# Antibody Fv variants against a bacterial DUF5615 domain-containing protein

Target sequence: MKILLDMNLSPSWVSTLRDGGHQATHWSSVGDASAPDTEIMQWARDHEHVVFTHDLDYGALLYATNASAPSVIQIRGEELRPQFIGDLVMSAIRKASVDLLAGALVTIDPHKMRISTLPLGRKG

Starting Fv, with heavy and light chains each numbered sequentially: VH: QVELVQSGAEVKKPGESLKISCKGSGYTFTPKAIGWVRQAPGKGLEWMGEIYLNSGLTEYSPSFQGQVTISADKSISTAYLQWSSLKASDTAMYYCARYDFKINAFHYWGQGTLVTVSS VL: DIALTQPASVSGSPGQSITISCTGTSSDVRYFKYVSWYQQHPGKAPKLMIYEDSKRPSGVSNRFSGSKSGNTASLTISGLQAEDEADYYCSSVGNLESYAVFGGGTKLTVL

Predicted structure:
Amino acid sequence: MKILLDMNLSPSWVSTLRDGGHQATHWSSVGDASAPDTEIMQWARDHEHVVFTHDLDYGALLYATNASAPSVIQIRGEELRPQFIGDLVMSAIRKASVDLLAGALVTIDPHKMRISTLPLGRKG
Amino acid sequence: QVELVQSGAEVKKPGESLKISCKGSGYTFTPKAIGWVRQAPGKGLEWMGEIYLNSGLTEYSPSFQGQVTISADKSISTAYLQWSSLKASDTAMYYCARYDFKINAFHYWGQGTLVTVSS
Amino acid sequence: DIALTQPASVSGSPGQSITISCTGTSSDVRYFKYVSWYQQHPGKAPKLMIYEDSKRPSGVSNRFSGSKSGNTASLTISGLQAEDEADYYCSSVGNLESYAVFGGGTKLTVL
Repeated sequence: MKILLDMNLSPSWVSTLRDGGHQATHWSSVGDASAPDTEIMQWARDHEHVVFTHDLDYGALLYATNASAPSVIQIRGEELRPQFIGDLVMSAIRKASVDLLAGALVTIDPHKMRISTLPLGRKG
Repeated sequence: QVELVQSGAEVKKPGESLKISCKGSGYTFTPKAIGWVRQAPGKGLEWMGEIYLNSGLTEYSPSFQGQVTISADKSISTAYLQWSSLKASDTAMYYCARYDFKINAFHYWGQGTLVTVSS
Repeated sequence: DIALTQPASVSGSPGQSITISCTGTSSDVRYFKYVSWYQQHPGKAPKLMIYEDSKRPSGVSNRFSGSKSGNTASLTISGLQAEDEADYYCSSVGNLESYAVFGGGTKLTVL
């Protein structure tokens, strides 16, 4: 899976994700560190990447724009380091891989995972 | 290089407990999962669940949730599949296998453990 | 959920080419990804023959090829040999209920 990490996660995730067999890129190697989330999301759409983030703003943007892409993996909690939550994240990606490939917001915390099919907006 | 060696065949009676093992070698420990796959006699392959050896994080197929316990001992690179009370319908070949995200497939398989449950 | 449908059996003569199909039940092809194929001889563990739809692992003969179009994947065996007589399973990435989905299997007979 192609995964783009935003600025709020350590670049050390890149090697962890690559060891898990994913293609991983940290935003710091792509664009401006101060880039708005909308720019990061557009790059991810254009390059078919799933966004991996700690930031709640990506979910809100997906909802507000009624977007079908990019898929977003959103981790929640205080511990964000790969050596402690790497297995949890890899398990969640495996569990949600079909949905992430099709368009989804996947929210992970230490006790549960949620999958929301994109678009998040009201169905009418 | 990666090898999965399973414990030997078992002949059991209904109601007995059983724990079978899958020992791995030739791989790094994180993040790696060992899966269990059942094959009933003359039937196809069924994914039962998996465990990450480093953390002990487990996932089960709904068909097998509550029916078996998957566990691990990372100090000896070994995963386990366990029944508290065997049924005749548990008669099957049980494989351990490792899913590899680099290729999105089960590349490494144990030799299988035949479990026979009969009166 | 996705299910994978295979024919129960196929047969061919030595030297022929044969094809085994694997069809996903979802009409949305985004849910039918990373198809792999496994060969299983009686009493032996499955062996990976094709991964990611069409790629061969090291040590697998180029007589084995995979393809995918829409929700149907195919395993083709050219130059059929007696040793190819086995059961063949397709698999794709799973979902929340099962992390891997296997087809029901196809018995290949070499006549």

All structures and outcomes here are computed predictions, not measurements.

## Step 1. Light Lys33 to Arg

Problem: Light Lys33 rests against target Leu101. What happens when it becomes Arg?

Solution: The variant is predicted to bind more tightly and becomes the working design. Arg hydrogen-bonds to target Ser97. Since the charge is unchanged, the gain probably comes from its longer reach and extra hydrogen-bond donors.

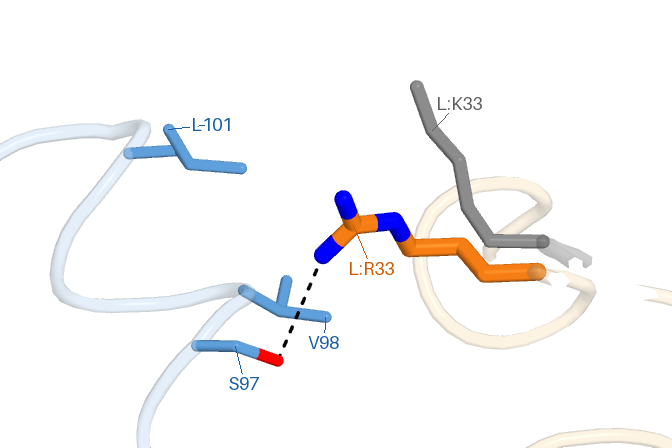
Light Lys33 to Arg, with the old side chain gray, the new one orange, and target Ser97, Val98 and Leu101 blue. Each close-up shows one of several predicted models, with close polar atoms joined by dashes; only those that persist from model to model count as bonds in the text.

## Step 2. Heavy Tyr52 to Asp

Problem: Heavy Tyr52, in CDR-H2, lies against target Asp87 and Ser91. How does Asp fare here?

Solution: It scores far below the working design and is dropped. No reliable bound arrangement emerges. Losing the ring probably removes important packing, and the acid may also repel target Asp87.

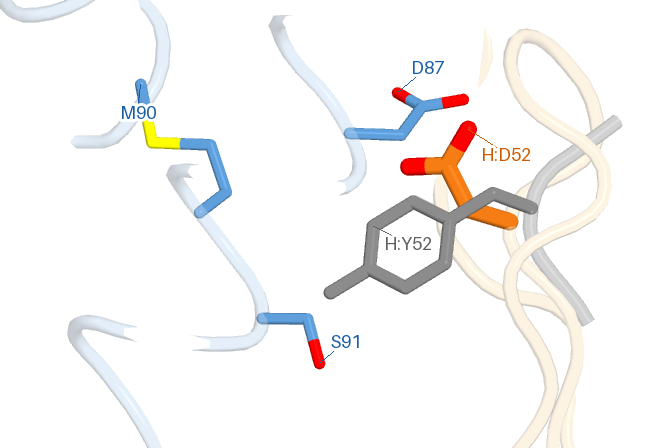
Heavy Tyr52 to Asp, overlaid on the earlier pose beside target Asp87, Met90 and Ser91.

## Step 3. Heavy Pro31 to Ile and heavy Ala33 to Glu

Problem: In CDR-H1, Pro31 touches target Met90, while Ala33 has no consistent partner. What follows from making them Ile and Glu?

Solution: The modelled interaction gets much weaker, and the pair is set aside. The binder cannot be placed with confidence, and this step alone cannot show which swap is responsible.

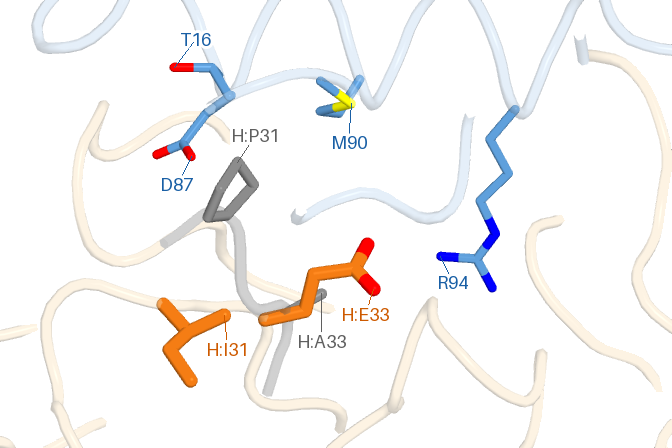
Heavy Pro31 to Ile and Ala33 to Glu, overlaid on the earlier pose beside target Thr16, Asp87, Met90 and Arg94.

## Step 4. Heavy Phe101 to Tyr

Problem: Heavy Phe101, in CDR-H3, leans on target Arg94. What does the added hydroxyl of Tyr do?

Solution: The variant badly underperforms in silico, so Phe stays. Its placement is uncertain, but the hydroxyl may lack room or a hydrogen-bond partner.

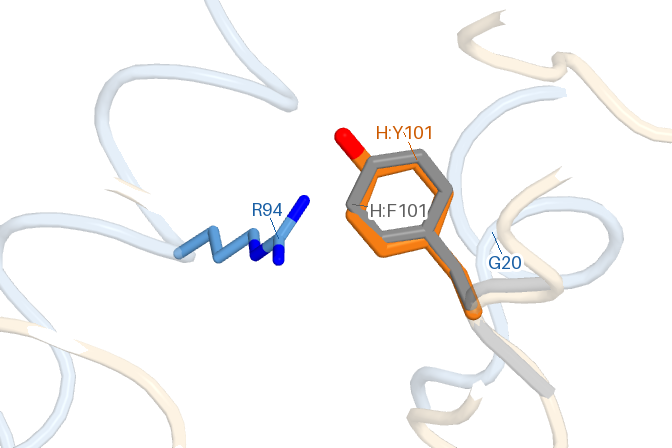
Heavy Phe101 to Tyr, with target Gly20 and Arg94.

## Step 5. Heavy Tyr52 to Ala

Problem: What if heavy Tyr52, which meets target Asp87 and Ser91, becomes a small, neutral Ala?

Solution: Predicted binding is far weaker, and Tyr is retained. There is again no dependable pose. Because Ala adds no charge, the missing ring is the simplest explanation for both results at this position.

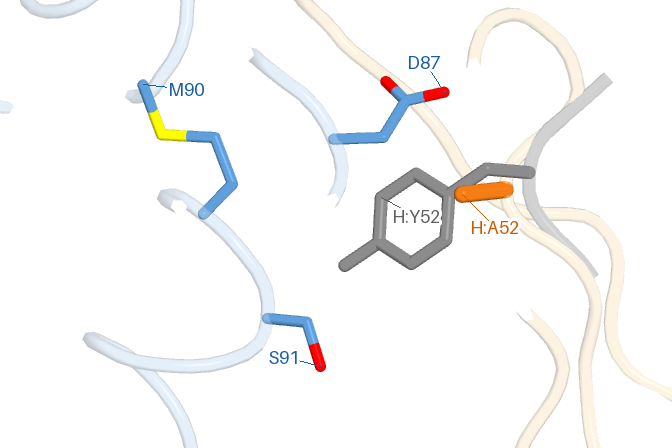
Heavy Tyr52 to Ala, overlaid on the earlier pose beside target Asp87, Met90 and Ser91.

## Step 6. Heavy Phe106 to Tyr and light Leu96 to Ser

Problem: Heavy Phe106, in CDR-H3, makes no lasting target contact, and light Leu96, in CDR-L3, touches target Ile115. How do Tyr and Ser compare?

Solution: Together they score above the working design, and both are carried forward. Tyr grazes target Arg94, and Ser brushes target Lys95. These faint contacts do not explain the gain, and neither swap can be credited alone.

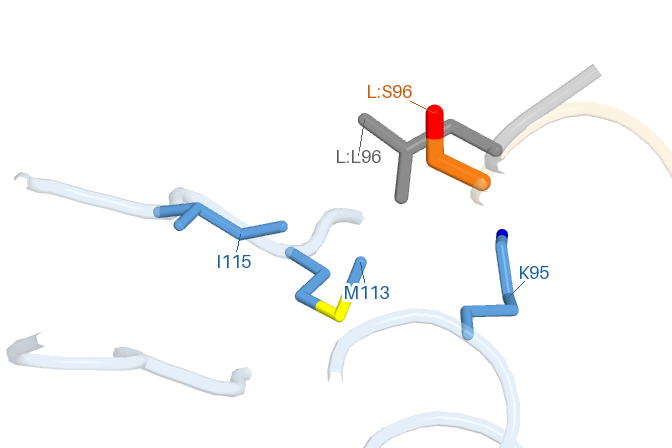
Light Leu96 to Ser, with target Lys95, Met113 and Ile115.

## Step 7. Heavy Glu59 to Lys

Problem: Heavy Glu59, in CDR-H2, forms a salt bridge with target Lys95. What does Lys do in its place?

Solution: The modelled interaction becomes far weaker, so Glu remains. No convincing complex is predicted, probably because two positive charges now face each other where opposite charges were paired.

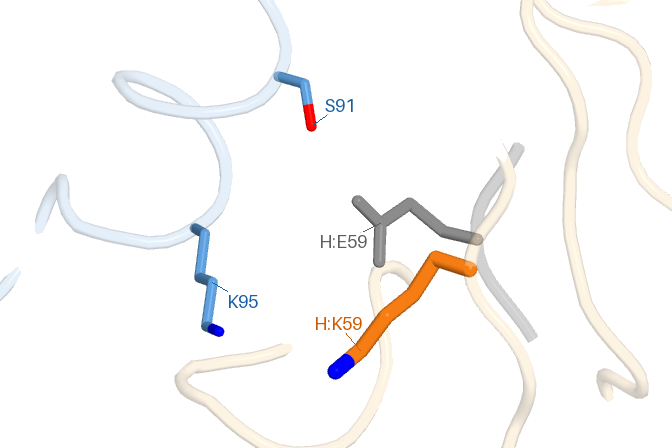
Heavy Glu59 to Lys, with target Ser91 and Lys95.

## Step 8. Light Arg30 to Gly

Problem: Light Arg30, in CDR-L1, sits against target Val98. What is the effect of Gly?

Solution: The variant is predicted to bind more weakly and is not kept. Gly has no stable target contact. Light Arg33 also loses its hydrogen bond to target Ser97, and light Tyr99 its packing against target Arg94. A more flexible loop may unsettle these neighbours.

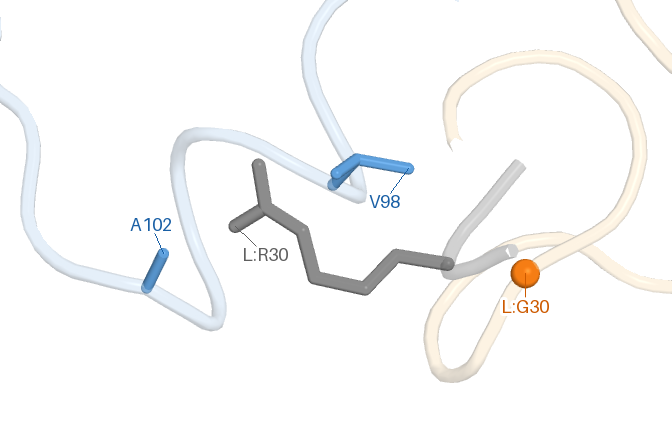
Light Arg30 to Gly, with target Val98 and Ala102.

## Step 9. Heavy Lys102 to Asp and light Arg33 to Asn

Problem: Heavy Lys102, in CDR-H3, skims target Arg18, Asp19 and Gly21, while light Arg33 hydrogen-bonds to target Ser97. What happens with Asp and Asn?

Solution: The pair scores far below the working design and is discarded. Asp meets target Gly20, while Asn only grazes target Ser97 and Val98. Heavy Tyr52 gains a hydrogen bond to target Ser91, but light Tyr99 stops packing against target Arg94. The cause could be the lost Ser97 bond, an acid near target Asp19, or both.

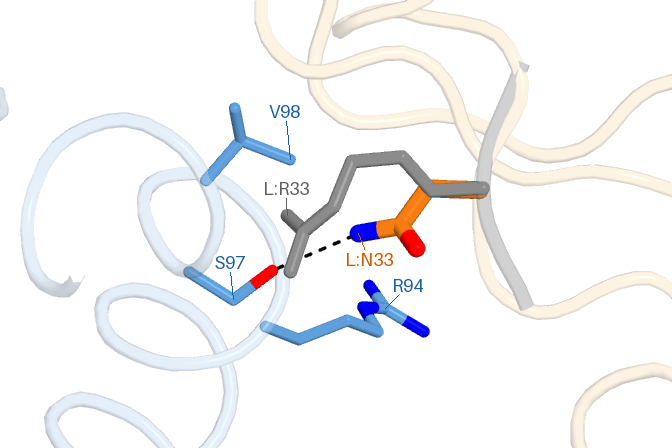
Light Arg33 to Asn, with the old binder overlaid on the new pose beside target Arg94, Ser97 and Val98.

## Step 10. Heavy Tyr106 to Ala

Problem: Heavy Tyr106 makes glancing contact with target Arg94. How does Ala compare?

Solution: It underperforms in silico, so Tyr stays. Ala has no regular target partner, though heavy Glu59 gains a hydrogen bond to target Ser91. The contacts explain little; a ring here may support the base of CDR-H3.

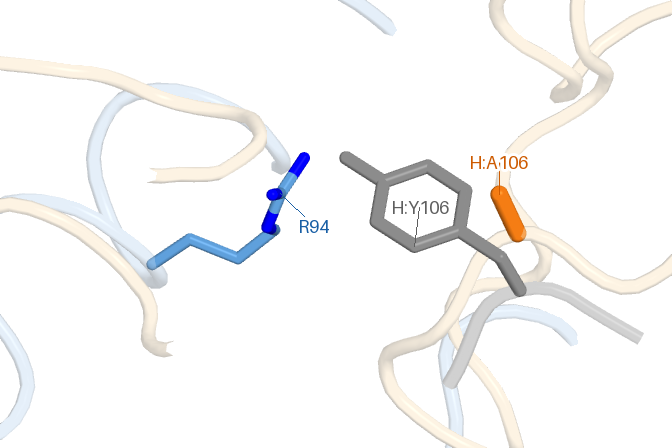
Heavy Tyr106 to Ala, with target Arg94.

## Step 11. Light Tyr31 to Arg

Problem: Light Tyr31, in CDR-L1, lies over target Val98. What changes with Arg?

Solution: Predicted binding is about the same, and the working design keeps Tyr. Arg preserves the Val98 contact and adds a salt bridge to target Asp99. The cost of drawing those charges out of water may offset their attraction.

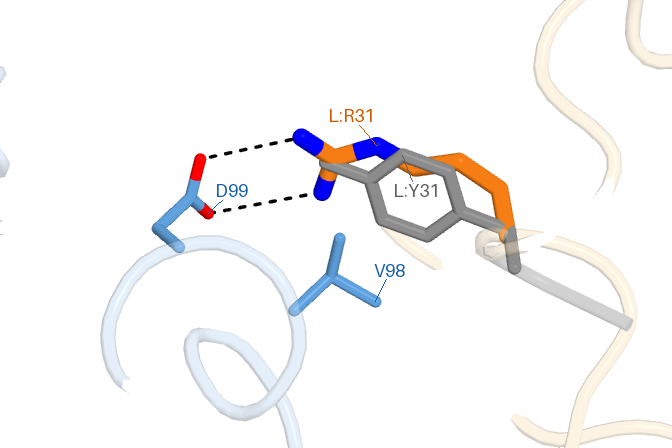
Light Tyr31 to Arg, with target Val98 and Asp99.

## Step 12. Heavy Phe101 to Met

Problem: Heavy Phe101 now nestles against target Gly20. How does another hydrophobic residue, Met, fare?

Solution: The variant is predicted to bind much more weakly and is dropped. It has no trustworthy pose. Together with the Tyr result, this suggests a need for a flat, wholly nonpolar ring.

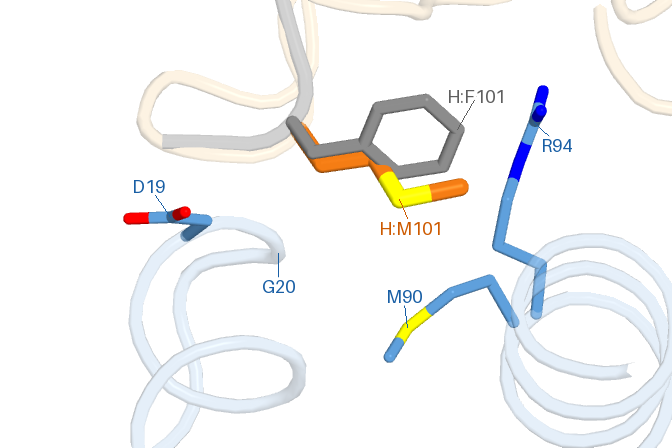
Heavy Phe101 to Met, with target Asp19, Gly20, Met90 and Arg94.

## Step 13. Light Arg33 to His and light Tyr99 to Asn

Problem: Light Arg33 hydrogen-bonds to target Ser97. Light Tyr99, in CDR-L3, hydrogen-bonds to target Ser91 and lies along target Arg94 and Lys95. What do His and Asn bring?

Solution: The pair scores about level with the working design, which stays unchanged. His keeps the Ser97 bond and touches target Val98, while Asn contacts target Arg94 and forms a backbone hydrogen bond with it. Light Arg30 gains packing and a salt bridge with target Asp99, and light Tyr31 shifts from target Val98 to Lys95. Gains and losses plausibly cancel.

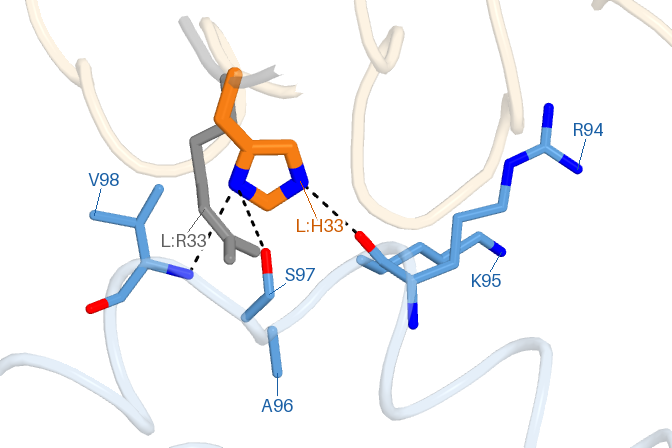
Light Arg33 to His, with the old binder overlaid on the new pose beside target Arg94 through Val98.

## Step 14. Heavy Pro31 to Ile

Problem: In the working design, heavy Pro31 has no persistent target contact. What does Ile do on its own?

Solution: The modelled interaction gets stronger, and Ile is kept. It fits against target Gly86 and Met90, a helical surface that probably suits a larger hydrophobic side chain. This points to heavy Ala33 to Glu as the liability in step 3, although the surrounding design differs.

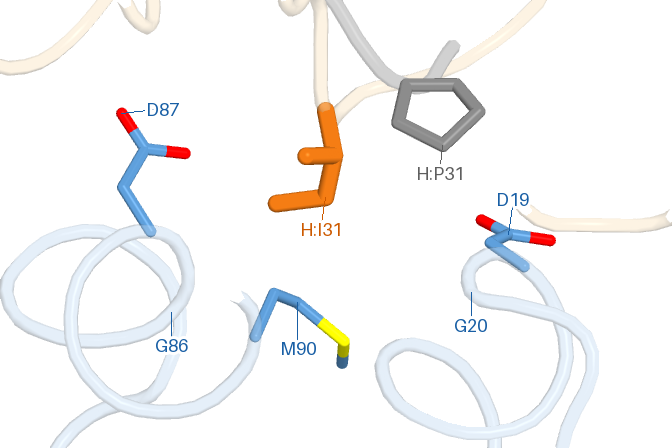
Heavy Pro31 to Ile, with target Asp19, Gly20, Gly86, Asp87 and Met90.

## Step 15. Heavy Phe29 to Ser

Problem: Heavy Phe29, in CDR-H1, just reaches target Asp19. What happens when it becomes Ser?

Solution: The variant outperforms the working design in silico and replaces it. Ser settles against target Asp19, and heavy Thr30 gains a backbone hydrogen bond to that residue. Heavy Phe101 regains target Arg94, while heavy Ile31 leaves target Gly86 and heavy Lys102 leaves target Asp19. A small polar residue may let CDR-H1 approach the acid more closely.

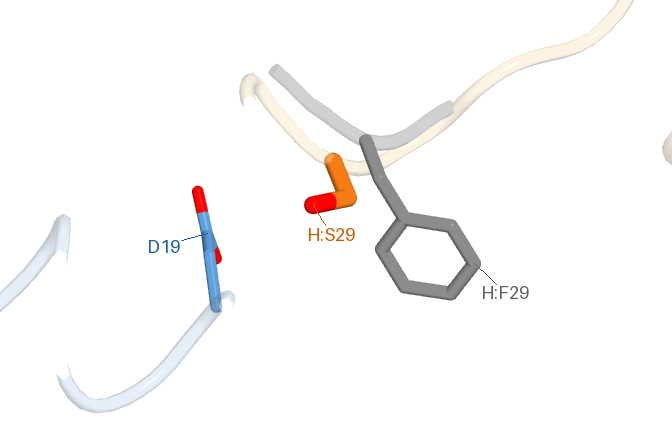
Heavy Phe29 to Ser, with target Asp19.

## What this target wants from a binder

The best design is predicted to bind far more tightly than the start and has a confidently modelled interface. It carries heavy Ser29, Ile31 and Tyr106, with light Arg33 and Ser96.

Final sequence: VH: QVELVQSGAEVKKPGESLKISCKGSGYTSTIKAIGWVRQAPGKGLEWMGEIYLNSGLTEYSPSFQGQVTISADKSISTAYLQWSSLKASDTAMYYCARYDFKINAYHYWGQGTLVTVSS VL: DIALTQPASVSGSPGQSITISCTGTSSDVRYFRYVSWYQQHPGKAPKLMIYEDSKRPSGVSNRFSGSKSGNTASLTISGLQAEDEADYYCSSVGNSESYAVFGGGTKLTVL

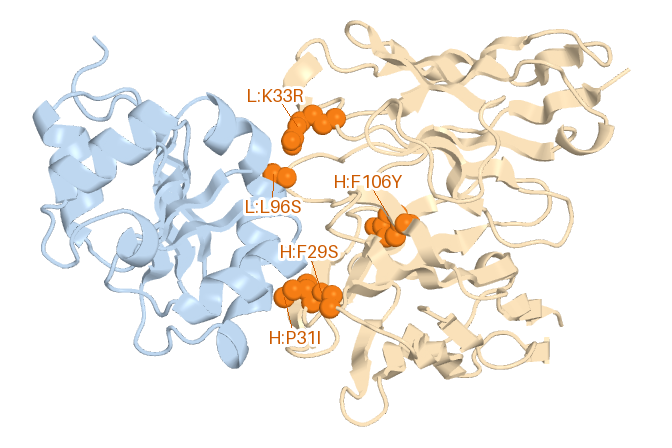
The final complex, with the target pale blue, the binder pale orange and side chains that differ from the start as orange spheres.

The predictions favor aromatic rings and acids around the target helix bearing Asp87, Ser91, Arg94 and Lys95. Heavy Tyr52 and Phe101 supply packing, heavy Glu50 and Glu59 pair with target Arg94 and Lys95, and heavy Ser55 hydrogen-bonds to target Asp87. Tyr99 of each binder chain also meets target Arg94. The roles of heavy Glu50, Ser55 and Tyr99 rest on modelled contacts alone.

Around this core, the predictions favor a small polar residue at heavy 29, a branched hydrophobic one at heavy 31, and a side chain at light 33 that can hydrogen-bond to target Ser97. Light 31 accepts Tyr or Arg, both of which reach target Val98.

They disfavor removing the ring at heavy 52 or 106, replacing heavy Phe101 even with Tyr or Met, reversing the charge at heavy 59, and placing Gly at light 30. Acids at heavy 33 and 102 are also suspect, though each appears only alongside another swap.